The target is phosphoglycerate mutase from Planococcus.

Target sequence: MELIFIRHGQGEHTVNLPDSLQRANPSLTINGISQAERLKSSLPLTAKDVLIVSPTLRTLQTASIWSGNIACRKIVHPLLAPRIFPARMGAATLPCDELLDLERLQNEFGNFTAAANVAHSLWSKGINTLSEDEFSSLAGQFIGFGRNFKRGRIYLVTHDGTITSYRKTILGQAFTREDFLGETEWIQLVVE

Starting minibinder: MKREYSEEEQEKVIKQLRDVLNSEGPSSKEEQREVLEKMIEDADPEFQKRLEKEIDELFDEYF

Predicted complex (target, then binder):
Amino acid sequence: MELIFIRHGQGEHTVNLPDSLQRANPSLTINGISQAERLKSSLPLTAKDVLIVSPTLRTLQTASIWSGNIACRKIVHPLLAPRIFPARMGAATLPCDELLDLERLQNEFGNFTAAANVAHSLWSKGINTLSEDEFSSLAGQFIGFGRNFKRGRIYLVTHDGTITSYRKTILGQAFTREDFLGETEWIQLVVE
Amino acid sequence: MKREYSEEEQEKVIKQLRDVLNSEGPSSKEEQREVLEKMIEDADPEFQKRLEKEIDELFDEYF
């Protein structure tokens, strides 16, 4: 199975630092919208593709713009939510990294489906400050969830720290924040 | 003129440097350093020296 990890487009939380970090669910900037539009050319989608998206406004906007009117499967899963890298147990989750609530997800992104059988704690708190061991166990569950679509390739719209955390767990290699993807950059991982 | 910071204001700034690194940040180490350096550019020379040390320590921790 091929996993294509995509970092979302530029979010408003990165404009006017540090005060912008205090905004819950920041939108894409004008530049972030343009970046998401360019994904249509660099990673063209078909109706047979599967997208799994982090439950944040910026990742949902990226996926919505990128997919346009293409009738592919669009799933939201909190195991792609923001995660601090390297792992920081006991850190406070900043407002910009809080998850979009399920009511707002339904109302604003009705063509996306919330993943079934996912713990309420993951929908409310996500994975931001989980220990490495907790994250590694949940990453295994997420990979299993992806296999159930029985697709050779799955697209994942998520965050820089989250991508690096999955890379570390899947590959068993050391990474630093220098390995973070840029906005709308993507990387392929093969899992058996 | 550079700004003088009270002890409470200094601790708030130091917390904010960490908050930037705990959030979804700029793509490169150099860009992340530029963001942190810009946050302290108006500090008086003594506090700026302290903040540069804090930035170096944060980078050793996160990179």
């Amino acid at each position: 199975m091929e996993l294509i990890f995509i970092r979302h487009g530029q979010g408003e939380h990165t404009v006017n630092l540090p005060d912008s970090l205090q905004r819950a669910n920041p939108s894409l900037t004008i530049n972030g919208i343009s970046q998401a539009e360019r994904l249509k050319s660099s990673l063209p989608l078909t109706a047979k593709d599967v997208l799994i998206v982090s439950p944040t406004l910026r990742t949902l906007q990226t996926a919505s713009i990128w997919s346009g009117n293409i009738a592919c499967r669009k799933i939201v899963h909190p195991l792609l939510a923001p995660r601090i890298f390297p792992a920081r147990m006991g850190a406070a989750t900043l407002p910009c990294d809080e998850l979009l609530d399920l009511e707002r997800l339904q109302n604003e992104f009705g063509n996306f489906t919330a993943a079934a059988n996912v713990a309420h704690s993951l929908w409310s708190k996500g994975i931001n400050t989980l220990s490495e061991d907790e994250f590694s166990s949940l990453a295994g569950q997420f990979i299993g969830f992806g296999r159930n679509f029985k697709r050779g390739r799955i697209y994942l719209v998520t965050h820089d720290g989250t991508i690096t955390s999955y890379r570390k767990t899947i590959l068993g290699q050391a990474f630093t924040r220098e390995d973070f993807l840029g906005e709308t950059e993507w990387i392929q991982l093969v899992v058996e | 003129m550079k700004r003088e910071y009270s002890e409470e204001e200094q601790e708030k700034v130091i917390k904010q440097l960490r908050d930037v690194l705990n959030s979804e940040g700029p793509s490169s180490k150099e860009e992340q350093r530029e963001v942190l350096e810009k946050m302290i550019e108006d500090a008086d020379p003594e506090f700026q020296k302290r903040l540069e040390k804090e930035i170096d320590e944060l980078f050793d921790e996160y990179f």

Nothing here is measured in a lab: the structures are predicted, and each effect is judged by how the model scores the interface.

Step 1 makes p.Phe63Lys at the binder's C-terminus, and predicted binding is reduced. In the starting design, Phe63 rests against target Arg177 and Glu178, while the lysine variant cannot be placed with confidence. A flat ring probably suits the long arms of those residues better than a flexible, charged chain. The starting sequence remains the working design.

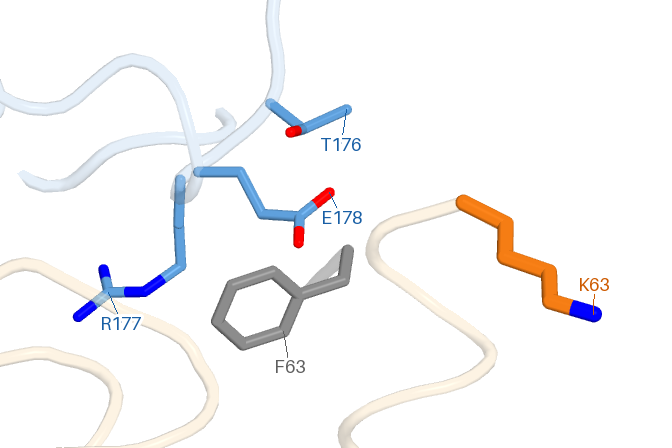
p.Phe63Lys laid onto the earlier pose near target Thr176, Arg177 and Glu178, with the old side chain gray, the new one orange and target residues blue. Dashes in these pictures mark polar contacts in a single prediction; the text follows the consensus of the predictions, so the two can differ.

Step 2 pairs p.Glu61Leu, in the binder's third helix, with p.Phe63Leu, and the result is inferior by the score. Glu61 lies against target Arg88 and forms a salt bridge with it, which leucine cannot do. The ring beside target Arg177 and Glu178 goes too, and no reliable pose emerges. Either loss could be responsible.

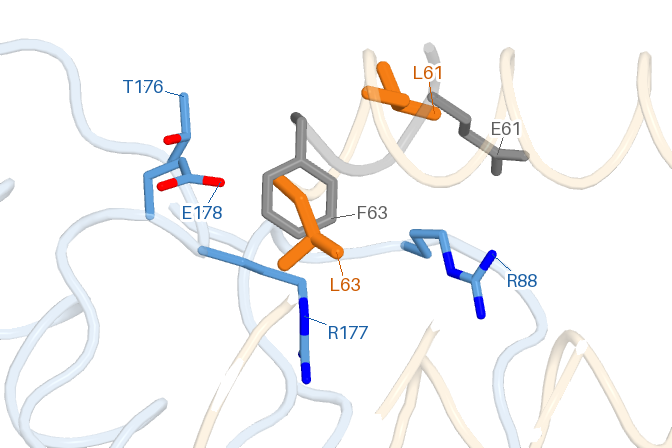
p.Glu61Leu and p.Phe63Leu with target Arg88, Arg177 and Glu178.

In step 3, p.Phe63Ile is predicted to impair binding. The model is again unsure where the binder sits. Isoleucine is hydrophobic but branches close to the backbone, so the patch at target Arg177 and Glu178 seems to need the shape or reach of phenylalanine as well as its greasiness.

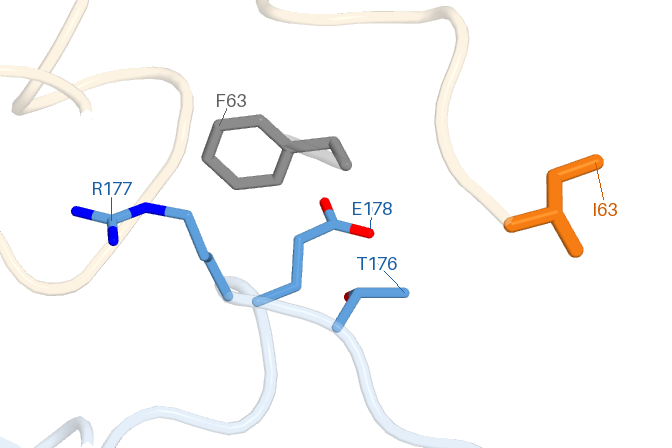
p.Phe63Ile overlaid on the earlier pose, beside target Thr176, Arg177 and Glu178.

Step 4 combines p.Glu31Gly in the second helix with p.Asp60Lys in the third, and predicted binding is improved. Neither position makes a steady contact with the target before or after, so the contacts do not explain the gain, and neither mutation can take the credit alone. Both enter the working design.

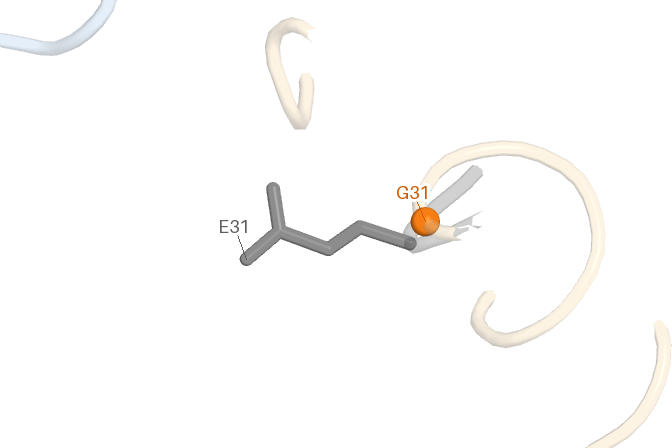
p.Glu31Gly, with no target residue near enough to draw.

Step 5 introduces p.Asp19Tyr in the first helix, and the predicted effect is strongly negative. The short aspartate sits against target Leu94, whereas tyrosine leaves the complex without a dependable pose. An aromatic ring might seem a natural partner for leucine, but it may be too bulky for this spot.

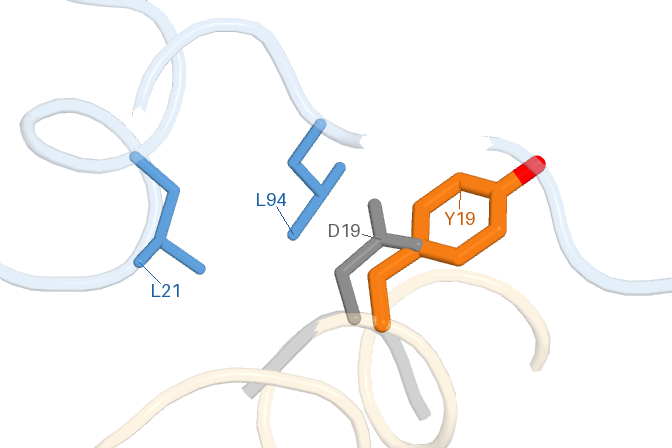
p.Asp19Tyr beside target Leu21 and Leu94.

Step 6, p.Glu24Phe in the loop after the first helix, is predicted to be beneficial. Glu24 reaches into a polar site on the target, hydrogen bonding to His8, touching His13 and forming a salt bridge with Arg58, but it also brings its negative charge close to Asp97 and Asp160. Phe24 instead lies against target Thr14 and Leu17, and its backbone hydrogen bonds to target Arg177. Nonpolar packing and relief from repulsion plausibly outweigh the lost salt bridge. The mutation is carried forward.

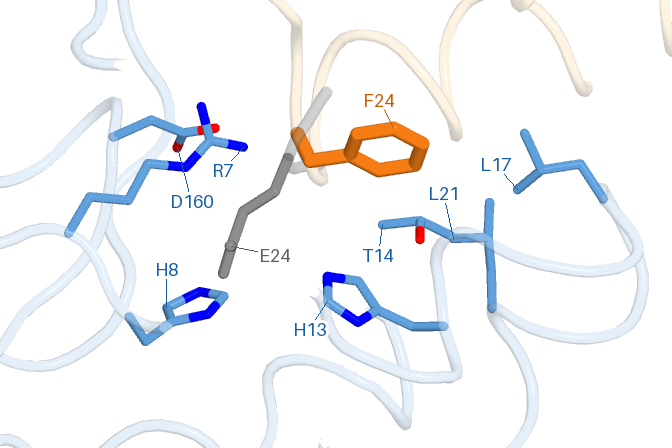
p.Glu24Phe among target His8, His13, Thr14, Leu17, Leu21 and Asp160.

Step 7 brings together p.Gln16Phe in the first helix and p.Ser27Gly in the loop, and the variant is far inferior by the score. Gln16 leans on target Pro18, while Ser27 only grazes target Arg177, Glu178 and Phe180. The variant has no trustworthy placement. The new ring may crowd the proline, or glycine may loosen the loop, but the effects cannot be separated.

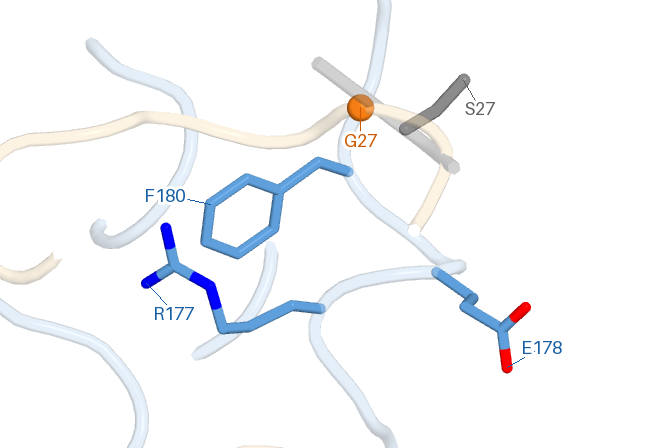
p.Ser27Gly laid onto the earlier pose, near target Arg177, Glu178 and Phe180.

Step 8 places p.Gln10Phe in the first helix, and the variant is superior by the score. Neither glutamine nor phenylalanine touches the target consistently here, which leaves the gain unexplained by contacts. Phe10 joins the working design.

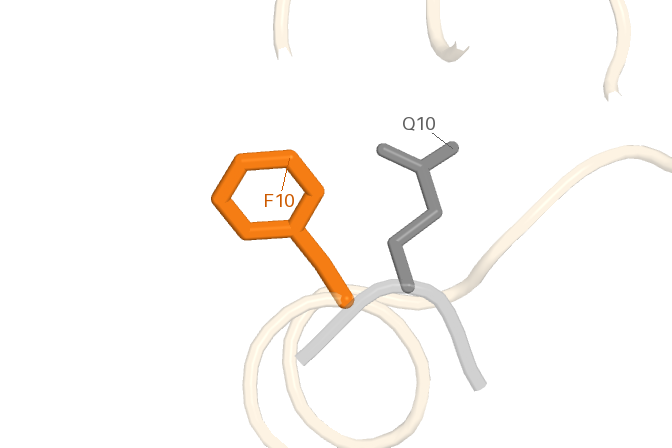
p.Gln10Phe, with no target residue within drawing distance.

In step 9, the loop mutation p.Ser27Tyr is predicted to be deleterious. Serine brushes target Glu178, Phe180, Leu181 and Gly182, and tyrosine settles against Gly182. That firmer contact does not pay off, perhaps because fitting a large ring between binder and target loops carries its own cost.

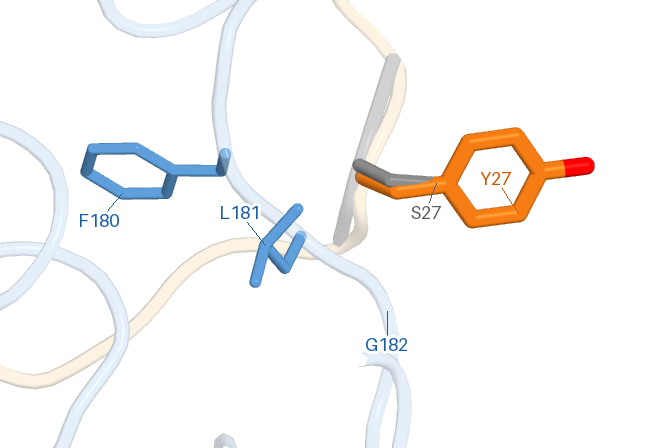
p.Ser27Tyr next to target Phe180, Leu181 and Gly182.

Step 10 makes p.Ser23Asn at the end of the first helix, and predicted binding is sharply reduced. Ser23 hydrogen bonds to target Asp97, whereas asparagine presses against target Leu94 and Cys96. Nearby, binder Phe24 loses touch with target Leu21, and the backbone of binder Gly25 loses its hydrogen bond to target Asp160. The larger side chain appears to nudge the neighboring loop out of place.

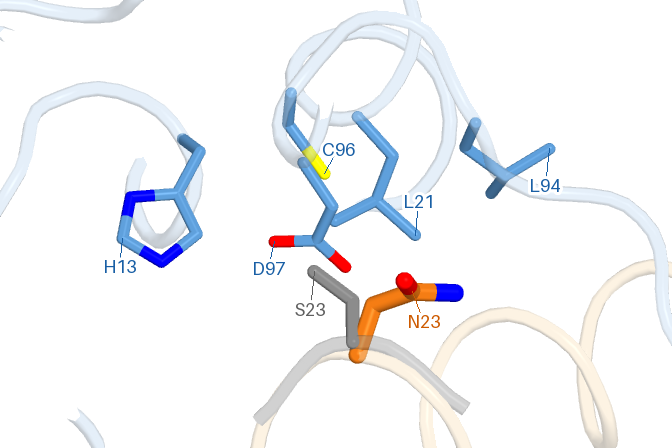
p.Ser23Asn with target Leu21, Leu94, Cys96 and Asp97.

Step 11 tries p.Phe24Leu in the loop, and the predicted effect is strongly negative. Leucine keeps the contacts with target Leu17 and Leu21 and the backbone bond to target Arg177, but no longer reaches target Thr14. The binder's own Leu21 and Gln32 also stop packing against Arg177, and Gln32 loses its hydrogen bond to that residue's backbone. The full ring may seat the loop in a way that supports these other contacts.

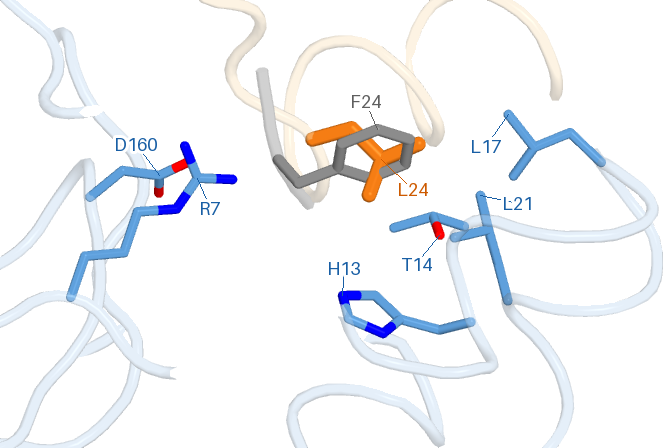
p.Phe24Leu facing target Thr14, Leu17 and Leu21.

Step 12 joins p.Asp19Glu in the first helix to p.Ser27Leu in the loop, and the pair is predicted to impair binding severely. Both side chains grow, one at target Leu94 and the other beside target Phe180 to Gly182, and the model finds no convincing arrangement. This echoes the tyrosine results at both positions, though the blame cannot be divided.

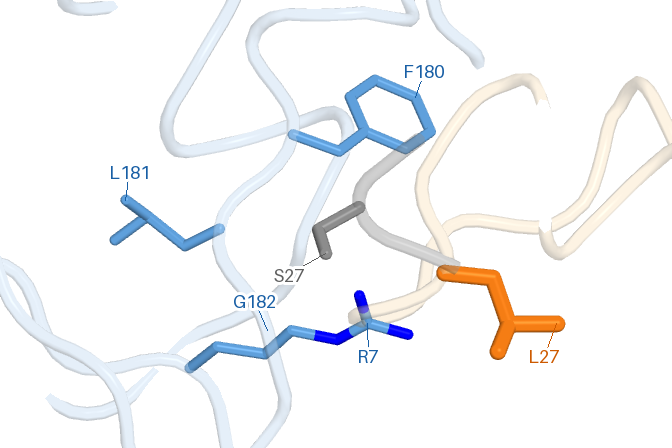
p.Ser27Leu overlaid on the earlier pose, with target Arg7, Phe180, Leu181 and Gly182.

In step 13, p.Ser23Gly and p.Gly25Gln flank binder Phe24, and the variant is far inferior by the score. The working design has Ser23 bonded to target Asp97 and the Gly25 backbone bonded to target Arg7 and Asp160, while the variant's pose is uncertain. Glutamine may not fit where the backbone approaches so closely, or glycine at 23 may fray the helix end.

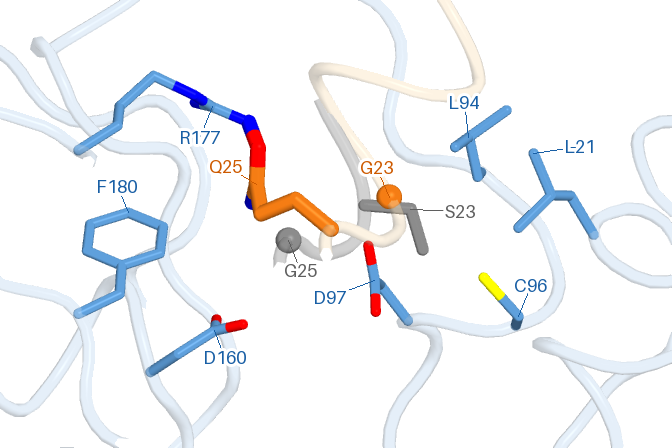
p.Ser23Gly and p.Gly25Gln among target Leu94, Asp97, Asp160, Arg177 and Phe180.

Step 14 makes p.Ser23Ala, and predicted binding is essentially unchanged. Alanine trades the hydrogen bond to target Asp97 for contact with target Leu21, which binder Phe24 no longer touches. The hydrogen bond therefore looks dispensable, and the trouble with asparagine more likely comes from its size. The working design keeps serine.

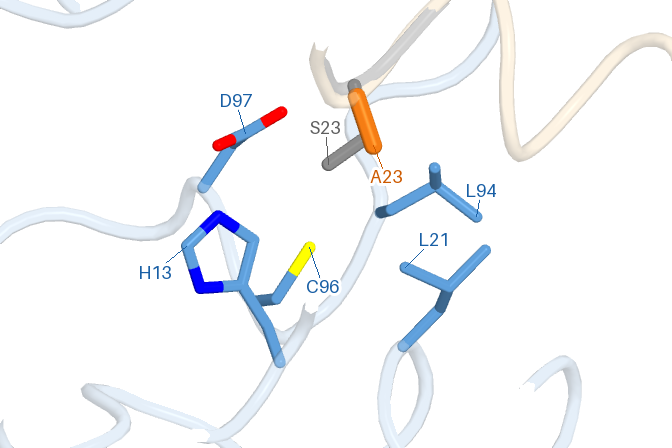
p.Ser23Ala near target Leu21, Leu94 and Asp97.

Step 15, p.Asp19Pro in the first helix, is predicted to be highly deleterious. Where aspartate rests on target Leu94, proline only skims that residue and target Leu21, and binder Phe24 also slips off Leu21. Proline lacks the backbone NH that a helix uses for hydrogen bonding, so a distorted helix is a likely cause.

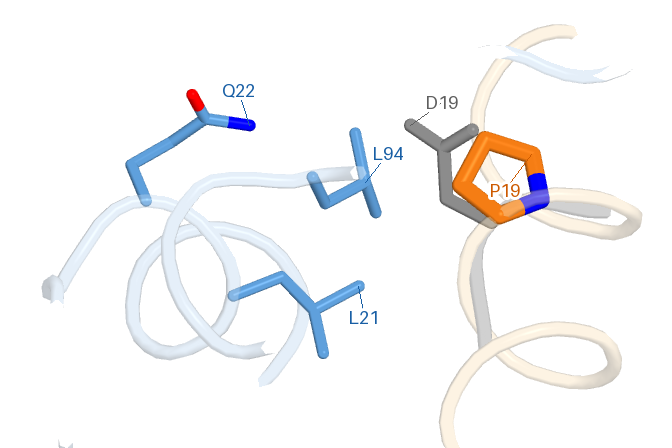
p.Asp19Pro beside target Leu21, Gln22 and Leu94.

Step 16 reverses a charge in the third helix with p.Glu52Arg, which is predicted to be neutral. Neither side chain has a lasting contact with the target, consistent with a position outside the interface. Glu52 stays in the working design.

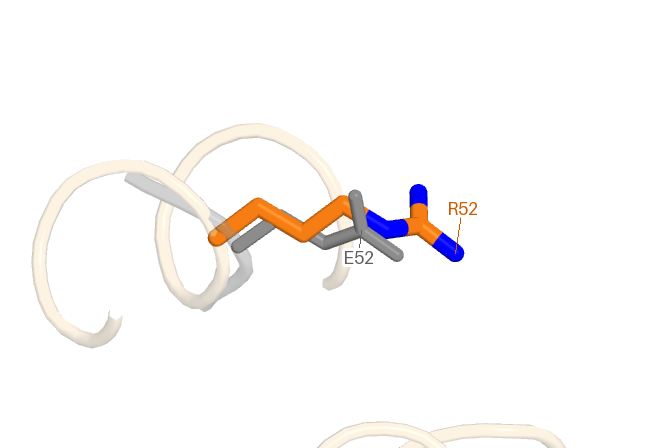
p.Glu52Arg, with no target residue close enough to show.

In step 17, p.Ser23Leu changes the end of the first helix, and predicted binding is greatly reduced. The small serine beside target Asp97 gives way to a bulky branched chain, and the binder can no longer be positioned reliably. With alanine tolerated and both asparagine and leucine costly, space seems to matter more here than polarity.

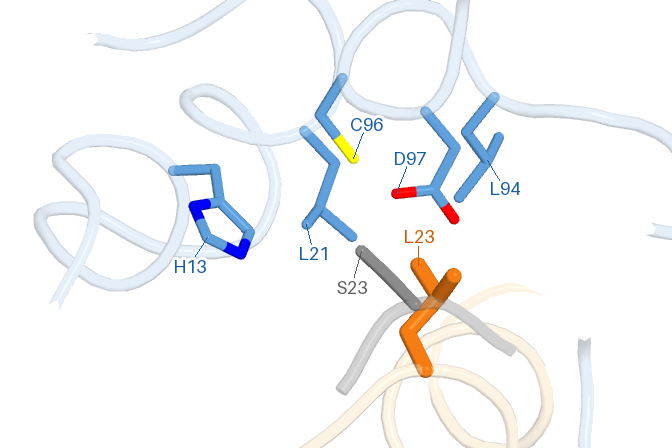
p.Ser23Leu with target His13, Leu21, Leu94, Cys96 and Asp97.

Step 18 applies p.Phe24Glu, restoring the starting loop residue, and the predicted effect is negative. Glutamate leaves target Thr14, Leu17 and Leu21 to hydrogen bond with target His8, His13 and His159 and pair with Arg58, again close to the acidic Asp97 and Asp160. Binder Ser27 gains contact with target Phe180, but binder Leu21 and Met39 lose theirs with target Arg177 and Leu17, respectively. As in step 6, the polar network seems not to make up for the repulsion and the missing packing.

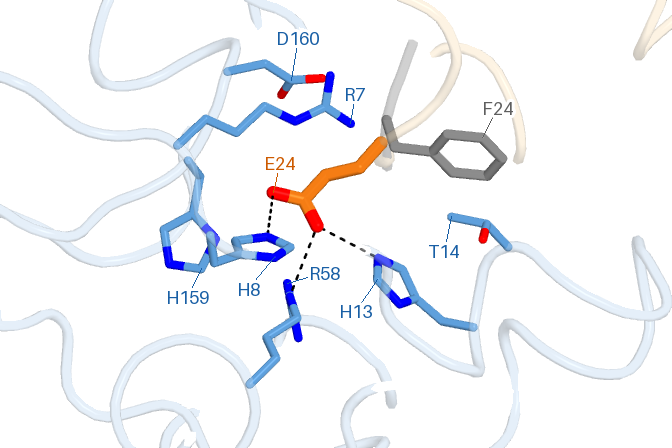
p.Phe24Glu among target His8, His13, Arg58, His159 and Asp160.

The best design overall is the working design reached in step 8. It carries p.Gln10Phe, p.Glu24Phe, p.Glu31Gly and p.Asp60Lys, is far superior to the start by the score, and has a confidently predicted interface.

Final sequence: MKREYSEEEFEKVIKQLRDVLNSFGPSSKEGQREVLEKMIEDADPEFQKRLEKEIDELFKEYF

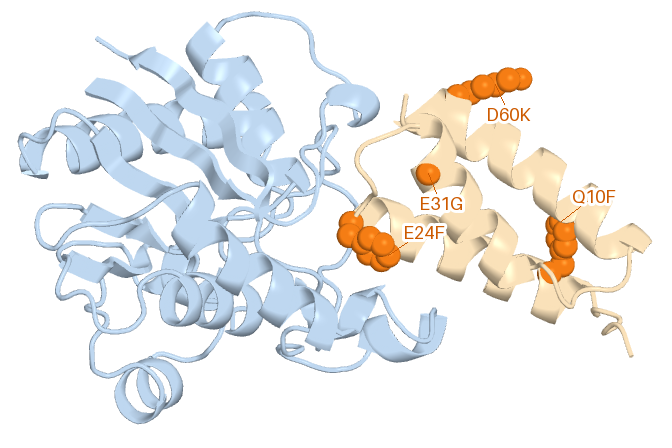
The whole final complex, with the target pale blue, the binder pale orange and the side chains that differ from the start as orange spheres.

Against this target, the predictions favor a binder anchored by the end of its first helix and the loop that follows. Of the residues tried at position 24, phenylalanine does best, covering target Thr14, Leu17 and Leu21. Its neighbors should stay small, with serine or alanine at 23 and probably glycine at 25, whose backbone bonds to target Arg7 and Asp160. Aspartate is preferred at 19, against target Leu94, and serine at 27.

Around this anchor, target Arg177 is a hub, held by binder Leu21, Gln32, Tyr62, Phe63 and the Phe24 backbone. The predictions favor keeping the aromatic ring at 63, and Glu61 supplies a salt bridge to target Arg88, although its value is never tested alone. Phe10 and the Gly31 and Lys60 pair are favored too, for reasons the contacts do not reveal.

The changes to avoid, as modelled, are added bulk at 19, 23 or 27, proline at 19, an acid at 24 near target Asp97 and Asp160, and aliphatic or charged substitutes for the rings at 24 and 63.